The target is a DUF11 domain-containing protein from an unclassified Caulobacter, possibly a single domain of it.

Target sequence: MGLVIGAPFGWLAKPPPKIIKPTTVRAAVGLPVEVSRGFPQGEEIIFTVRVRNKTPRVFASVEASCAFVDVTGAVLGSGSQSWSAVGLDQTVVGTIRAPALLGTTKAECQARGE

Starting nanobody, numbered sequentially along the chain: QVQLQESGGGLVQAGGSLRLSCAASGSIPSNYVMGWYRQAPGKQRELVAAIRNPSRIIYANSVKGRFTISRDNAANTVYLQMNSLKPEDTAVYYCNVIQRVGPNSFNIYWGQGTQVTVSS

Modelled complex:
């Protein structure tokens, strides 16, 4: 009997349905990102980030996310920068600002497009 | 996967106070940083405060002395006490969790956001 009759399921002997790999719609794609050394400015440290779209895809949006790290590599926080409508072979440039506390010595970044 | 739920936003007069809460559930990573970020219309999302533990806290310069971040590790909950609120603090406030898993490799999880509106 392969019919479900309105009660909680007891799966009897049927194998599970064949899983069709989902079509990934607008899945985020990792992009190369370059980040500058930190430049002190007042009570902030400024990082320049640069992302180049080397894929054959036009992205509706690109986001660079950076972790602020101290000299030991411990994460203290993060910052981000985003851009819209990033076309093939386009480079986008922006800034990420960190508080100039004793701990933040560099930013480690990753970028994604969707 | 980490799931984050913010609460405590609303409308408040300038000079007033609000307390935001963000509870984390699901597959909570060990040794993570919780933080608050905000985004006003037409602006980029910016860091407000982040806490690794009580001795490792950072604040944006614009909120130092007015906002206090704290964390209840047993409840995996982070709080943001916002005092002396100004109209320029108006934004959607987002909670996040960040875990560094290696050089240039980290996971970031975001909440849905809660609106804070400070009227003059």
């Amino acid at each position: 009997m392969g019919l479900v009759i309105g009660a909680p399921f007891g799966w009897l002997a049927k194998p599970p349905p064949k899983i069709i790999k989902p079509t990934t719609v607008r899945a985020a794609v990792g992009l190369p990102v370059e980040v500058s050394r930190g430049f002190p400015q007042g009570e902030e440290i400024i990082f320049t980030v640069r992302v180049r779209n080397k894929t054959p895809r036009v992205f509706a949006s690109v986001e660079a996310s950076c972790a602020f790290v101290d000299v030991t590599g411990a994460v203290l926080g993060s910052g981000s920068q985003s851009w819209s409508a990033v076309g093939l072979d386009q480079t986008v440039v922006g800034t990420i600002r960190a508080p100039a506390l004793l701990g933040t010595t560099k930013a480690e970044c990753q970028a994604r497009g969707e | 996967q980490v799931q984050l739920q913010e609460s405590g936003g609303g409308l408040v007069q300038a000079g007033g106070s609000l307390r935001l809460s963000c509870a984390a559930s699901g597959s909570i990573p060990s040794n993570y940083v919780m933080g608050w970020y905000r985004q006003a219309p037409g602006k980029q999302r910016e860091l407000v405060a982040a806490i690794r533990n009580p001795s490792r806290i950072i604040y944006a310069n614009s909120v130092k002395g007015r906002f206090t971040i704290s964390r209840d590790n047993a409840a995996n909950t982070v709080y943001l006490q916002m005092n002396s609120l100004k109209p320029e603090d108006t934004a959607v406030y987002y909670c996040n969790v960040i875990q560094r898993v290696g050089p240039n490799s980290f996971n970031i999880y975001w909440g849905q956001g809660t609106q804070v509106t400070v009227s003059s």

All structures and binding effects described here are computational predictions, with no experimental measurements behind them.

## Mutant 1: positions 59 and 106

The first mutant has phenylalanine in place of Tyr59 and proline in place of Phe106. In the nanobody's CDR2, Tyr59 only grazes the target's Pro99. In CDR3, Phe106 lies against the target's Ser65, Cys66, Ala67, Cys109 and Gln110, with a backbone hydrogen bond to Gln110.

Predicted binding is about the same, so the starting design remains the parent sequence. Pro106 meets the target's Glu108 and Cys109 but loses the hydrogen bond, and Phe59 makes no lasting contact. The nanobody shifts and its Ile108 reaches Ser65 and Cys66, perhaps compensating for the missing ring.

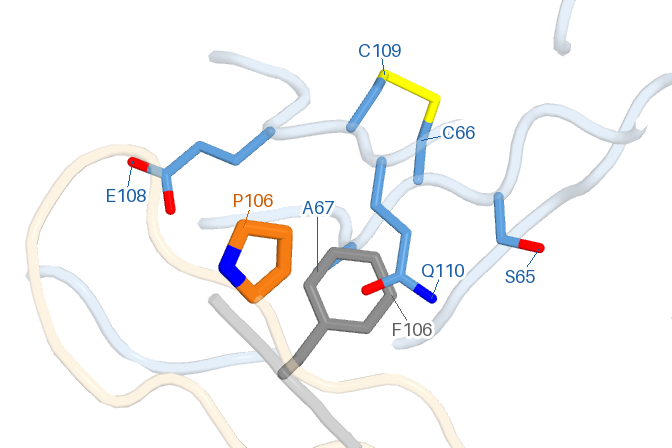
Proline in place of Phe106 near the target's Ser65, Ala67 and Cys109, with the old side chain gray, the new one orange and target residues blue. In every panel, a dashed line is a polar contact in that particular model; the text follows the consensus of the predictions, so the two can differ.

## Mutant 2: positions 96 and 106

Isoleucine goes in place of both Asn96, which brushes the target's Ser78, and Phe106. This mutant is predicted to bind much more weakly, and no reliable complex emerges. A branched side chain may fit the ring's site poorly, or position 96 may need a polar group.

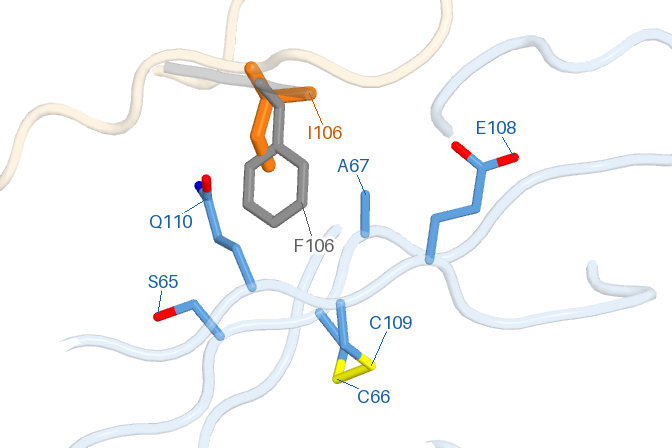
Isoleucine in place of Phe106, overlaid on the parent pose near the target's Ser65, Ala67 and Gln110.

## Mutant 3: positions 104 and 108

Here CDR3 takes histidine in place of Asn104 and serine in place of Ile108. Asn104 rests on the target's Glu108 and bonds to it through the backbone, while Ile108 just reaches the target's Ser65.

The pair is computed to be strongly unfavorable, leaving the binding position uncertain. Histidine can make the same backbone bond, so a change in loop shape is one possible cause.

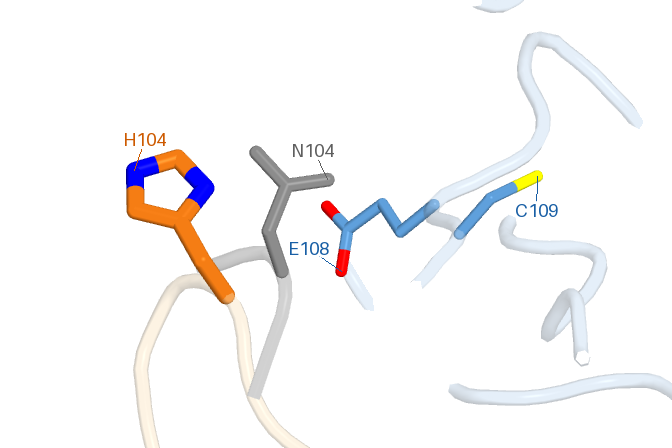
Histidine in place of Asn104, beside the target's Glu108 and Cys109.

## Mutant 4: positions 98 and 100

Next come valine in place of Ile98 and phenylalanine in place of Arg100, both in CDR3. Ile98 covers the target's Ala67 and Val75. Arg100 lies along the target's Gly73 and Val75, hydrogen-bonds to the Gly73 backbone and forms a salt bridge with Glu108.

Predicted binding is far weaker, with no dependable pose. Valine has less reach and phenylalanine cannot make arginine's polar contacts; either could matter.

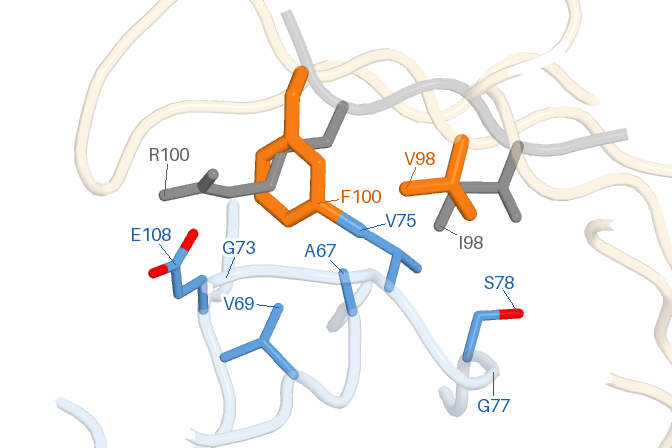
Valine in place of Ile98 and phenylalanine in place of Arg100, near the target's Ala67, Val75 and Glu108.

## Mutant 5: positions 58 and 100

This mutant carries tyrosine in place of Ile58, a CDR2 residue touching the target's Leu76 and Leu101, and tryptophan in place of Arg100. It is predicted to bind much more weakly and finds no convincing placement. One or both rings may be too bulky for sites that held slimmer side chains.

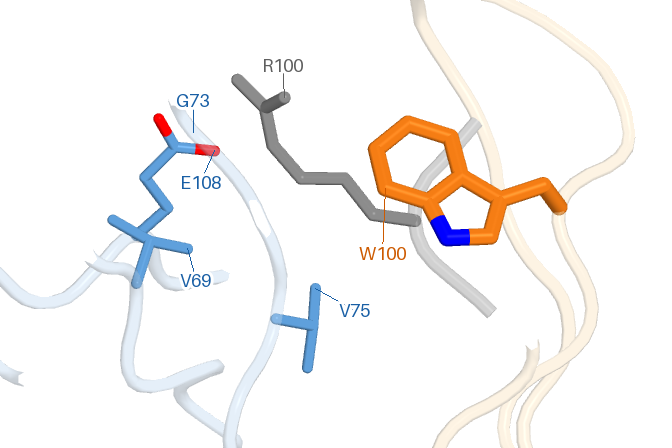
Tryptophan in place of Arg100, overlaid on the parent pose near the target's Gly73, Val75 and Glu108.

## Mutant 6: positions 33 and 100

The edits are alanine in place of Val33, which sits in CDR1 against the target's Val75, and serine in place of Arg100. Together they are predicted to make the nanobody bind much more tightly, and this becomes the parent sequence.

Ala33 touches both Val75 and Leu76 on the target, and the nanobody's Asn31 gains hydrogen bonds to the backbone of Gly73 and Val75. Ser100 makes only faint contact and has no salt bridge. Smaller side chains may let CDR1 settle closer, though neither edit is tested alone.

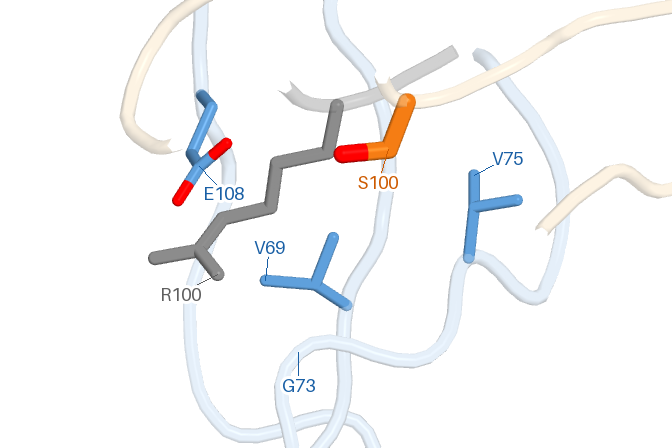
Serine in place of Arg100, near the target's Gly73, Val75 and Glu108.

## Mutant 7: positions 58 and 104

Tyrosine in place of Ile58 now accompanies glycine in place of Asn104. In this parent, Ile58 leans on the target's Pro99, and Asn104 still holds the target's Glu108.

The combination is computed to be highly unfavorable. Tyr58 finds no stable partner and Gly104 loses the backbone bond. The nanobody also moves, weakening the hold of its framework residues Tyr37 and Gln44 on the target's Ser78 and Ser82. Glycine's flexibility or tyrosine's bulk could be responsible.

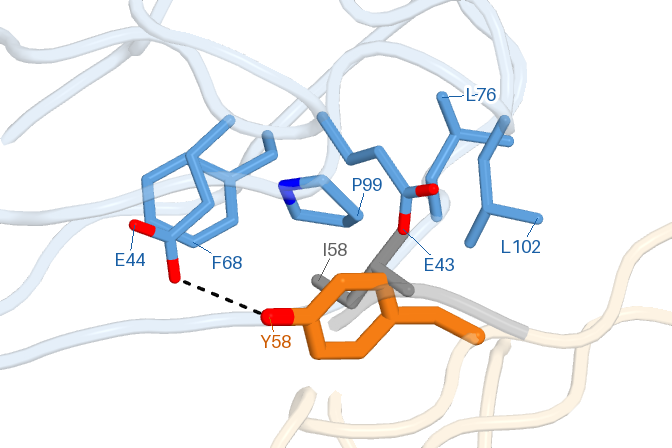
Tyrosine in place of Ile58, near the target's Leu76, Pro99 and Leu102.

## Mutant 8: positions 58 and 96

This mutant has threonine in place of Ile58 and lysine in place of Asn96, which now hydrogen-bonds to the target's Ser78. It is predicted to bind far more weakly, without a trustworthy pose. Threonine offers less nonpolar surface, and lysine may be too long to keep asparagine's bond.

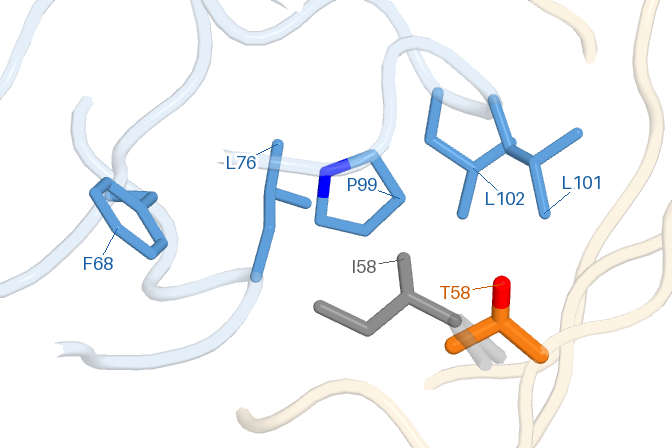
Threonine in place of Ile58, near the target's Leu76, Pro99 and Leu101.

## Mutant 9: positions 56 and 106

Valine goes in place of Arg56 and glycine in place of Phe106. From CDR2, Arg56 forms a salt bridge with the target's Asp70 and a hydrogen bond to its Leu102 backbone.

The computed effect is very unfavorable, and the complex is unresolved. Losing a charge pair along with the ring's broad contact is a plausible explanation.

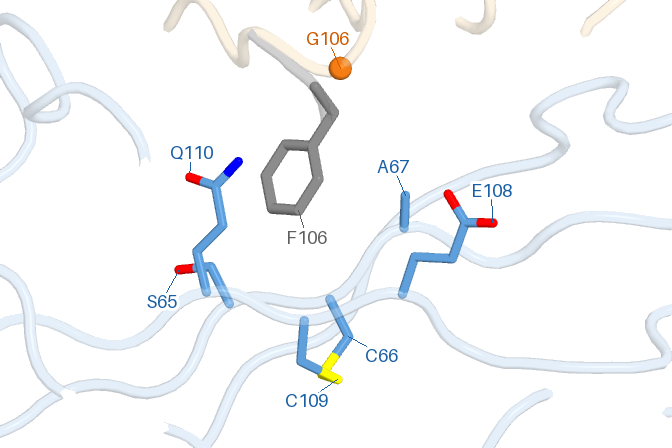
Glycine in place of Phe106, overlaid on the parent pose near the target's Ser65, Ala67 and Cys109.

## Mutant 10: positions 31 and 33

CDR1 receives methionine in place of Asn31 and glycine in place of Ala33, the residues that engage the target from Gly73 to Leu76. Much weaker binding is predicted, with no settled pose. Methionine lacks asparagine's hydrogen-bonding amide, and glycine removes the methyl group that meets Val75 and Leu76, so both may contribute.

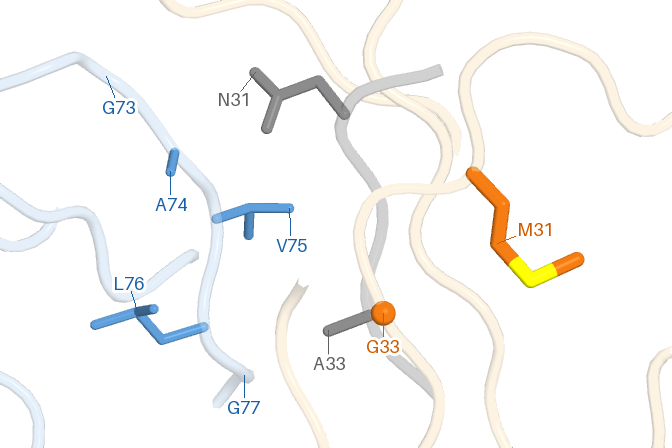
Methionine in place of Asn31 and glycine in place of Ala33, overlaid on the parent pose near the target's Gly73, Val75 and Leu76.

## Mutant 11: positions 104 and 108

Glycine in place of Asn104 returns, with phenylalanine in place of Ile108, which here skims the target's Ser78. The pair is computed to be strongly unfavorable and yields no reliable structure. Every mutant replacing Asn104 has fared badly, suggesting that it supports the loop, although each carries a second edit.

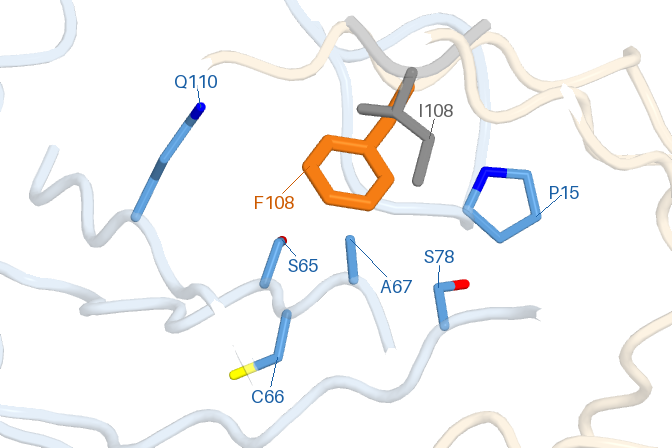
Phenylalanine in place of Ile108, near the target's Ser65, Ala67 and Ser78.

## Mutant 12: positions 52 and 100

The edits are asparagine in place of Arg52 and arginine in place of Ser100. Arg52, in CDR2, touches the target's Ala74 and hydrogen-bonds to its Val75 backbone; Ser100 hardly reaches Gly73 and Val75.

This mutant is predicted to bind more tightly and becomes the parent sequence. Asn52 keeps the Val75 bond and lies against Leu76. Arg100 recovers its Gly73 bond and Glu108 salt bridge and covers Val69 and Val75, despite the target's positive Lys106 nearby. The earlier gain with serine may therefore owe more to Ala33, though the change at 52 clouds the comparison.

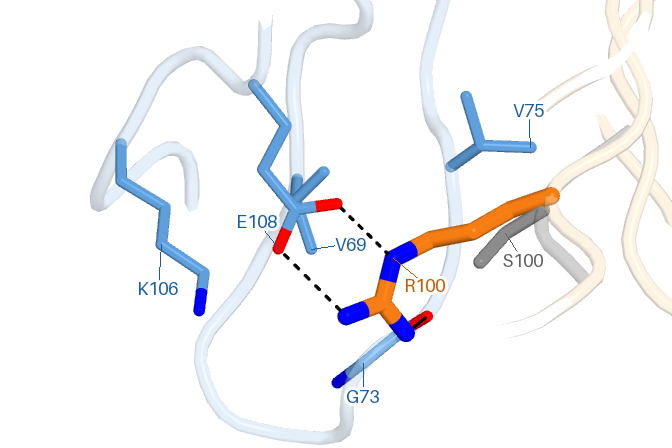
Arginine in place of Ser100, among the target's Val69, Gly73, Val75, Lys106 and Glu108.

## Mutant 13: positions 52 and 103

Now valine stands in place of Asn52 and arginine in place of Pro103, a CDR3 residue at the fringe of the target's Glu108. Predicted binding becomes far weaker, and the pose is in doubt. Valine's side chain cannot hydrogen-bond to the target's Val75, and removing proline may loosen the loop.

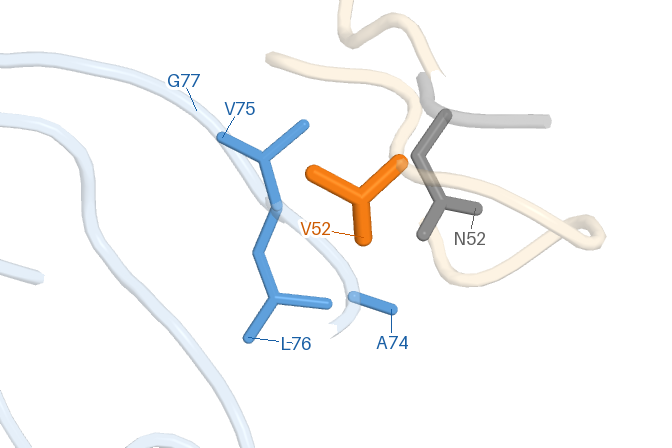
Valine in place of Asn52, overlaid on the parent pose near the target's Val75 and Leu76.

## Mutant 14: positions 52 and 100

Serine in place of Asn52 and lysine in place of Arg100 preserve polarity and charge at the residues bonding to the target's Val75 and Gly73. The mutant is predicted to bind much more weakly.

Lys100 keeps the Glu108 salt bridge, but both bonds to the target's backbone vanish. The pose shifts, and the nanobody's Tyr37 and Gln44 lose hydrogen bonds too. Charge alone seems insufficient to hold this arrangement.

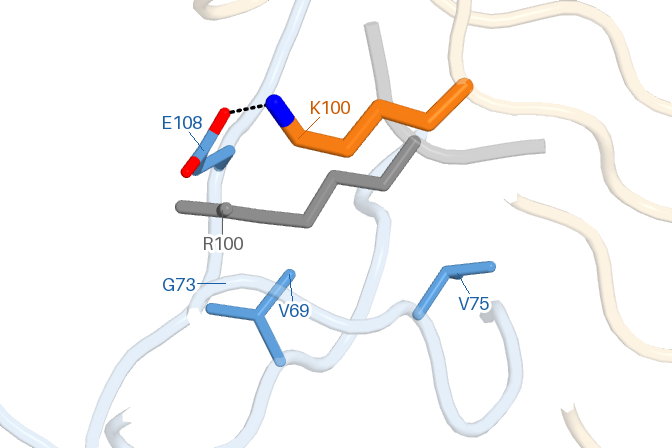
Lysine in place of Arg100 near the target's Val75 and Glu108, with the parent overlaid on the mutant pose.

## Mutant 15: positions 98 and 106

This one has leucine in place of Ile98, now touching the target's Ala67, Val75, Gly77 and Ser78, and histidine in place of Phe106. The edits are computed to be unfavorable.

Leu98 keeps the same partners, and His106 retains most of phenylalanine's while hydrogen-bonding to the target's Ser65. The contacts do not explain the decline; a more polar ring may simply suit the site less.

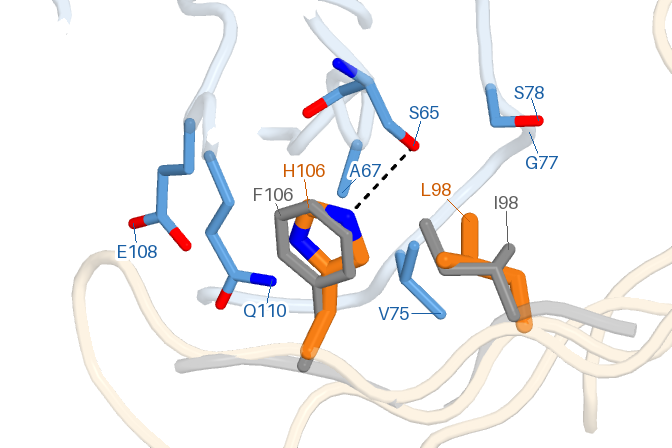
Leucine in place of Ile98 and histidine in place of Phe106, near the target's Ser65, Ala67 and Val75.

## Mutant 16: positions 100 and 105

Asparagine goes in place of both Arg100 and Ser105, which lightly touches the target's Glu108 and Gln110. The result is predicted to bind far more weakly. Neither asparagine holds a contact, and the nanobody shifts. Losing arginine's reach and charge may matter, though the earlier serine shows that it is not always essential.

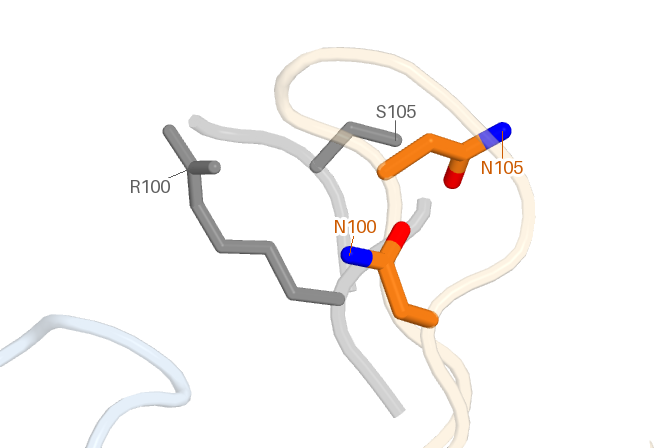
Asparagine in place of Arg100 and Ser105, with the parent overlaid on the mutant pose and no target residue close enough to draw.

## Mutant 17: positions 33 and 50

The edits are tryptophan in place of Ala33, beside the target's Val75 and Leu76, and phenylalanine in place of Ala50, a CDR2 residue just reaching Leu76 and Gly77.

The computed effect is severely unfavorable. The nanobody binds in a different pose, with Trp33 grazing the target's Gly38 and Phe50 on its Pro40. The original site probably lacks room for these rings.

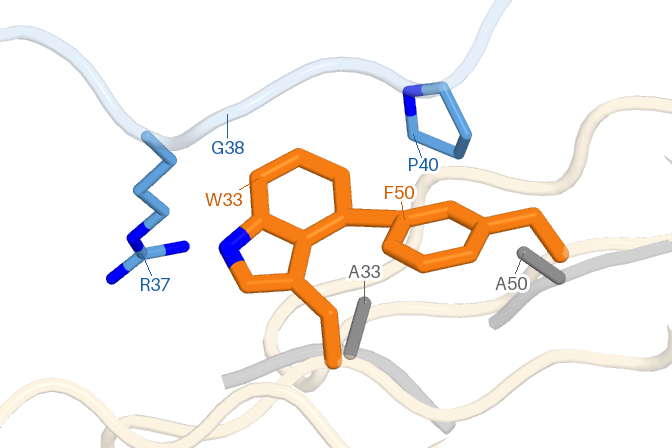
Tryptophan in place of Ala33 and phenylalanine in place of Ala50 near the target's Gly38 and Pro40, with the parent overlaid on the mutant pose.

## Mutant 18: positions 28 and 96

Leucine goes in place of Ile28, a CDR1 residue with no regular target contact, and aspartate in place of Asn96, which bonds to the target's Ser78. The mutant is predicted to bind more tightly, and both edits are kept.

Leu28 stays clear of the target, while Asp96 preserves the bond. A carboxylate may accept serine's hydrogen more strongly, but the contacts alone do not explain the gain.

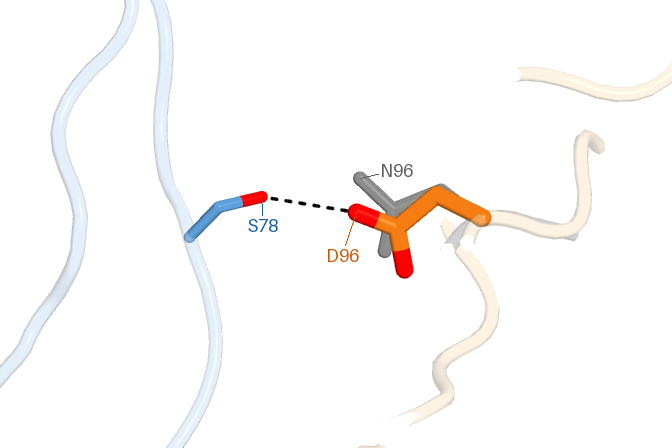
Aspartate in place of Asn96, beside the target's Ser78.

## What the target wants

Mutant 18 is the best design overall, with a confidently modelled interface and much tighter predicted binding than the start. It carries Leu28, Ala33, Asn52 and Asp96, with Arg100 restored.

Final sequence: QVQLQESGGGLVQAGGSLRLSCAASGSLPSNYAMGWYRQAPGKQRELVAAINNPSRIIYANSVKGRFTISRDNAANTVYLQMNSLKPEDTAVYYCDVIQRVGPNSFNIYWGQGTQVTVSS

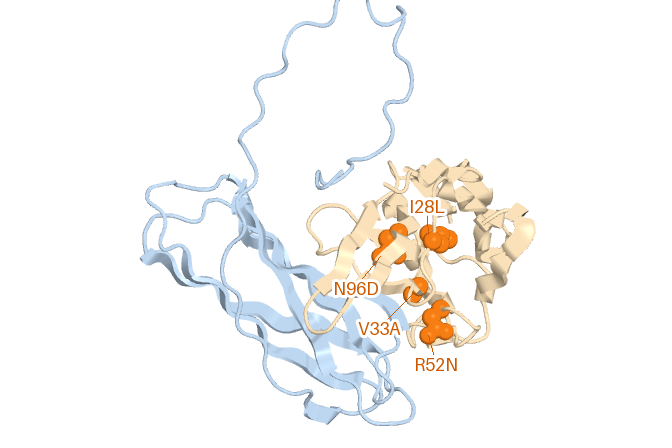
The final complex, with the target pale blue, the nanobody pale orange and side chains differing from the start as orange spheres.

The predictions favor a close fit along the target's Gly73 to Ser78. On the nanobody, that means a small alanine at 33, asparagines at 31 and 52 bonding to the target's backbone, and a short acceptor such as Asp96 joining Tyr37 at Ser78. Arg56 and Arg100 pair with the target's Asp70 and Glu108, while Ile58, Ile98 and Phe106 supply nonpolar contact, and Asn104 and Phe106 add backbone bonds.

The predictions disfavor bulky rings at nanobody positions 33, 50, 58 and 100, glycine at 104, and nonpolar replacements for the hydrogen-bonding residues. Because every mutant combines edits, these preferences at single positions remain inferences.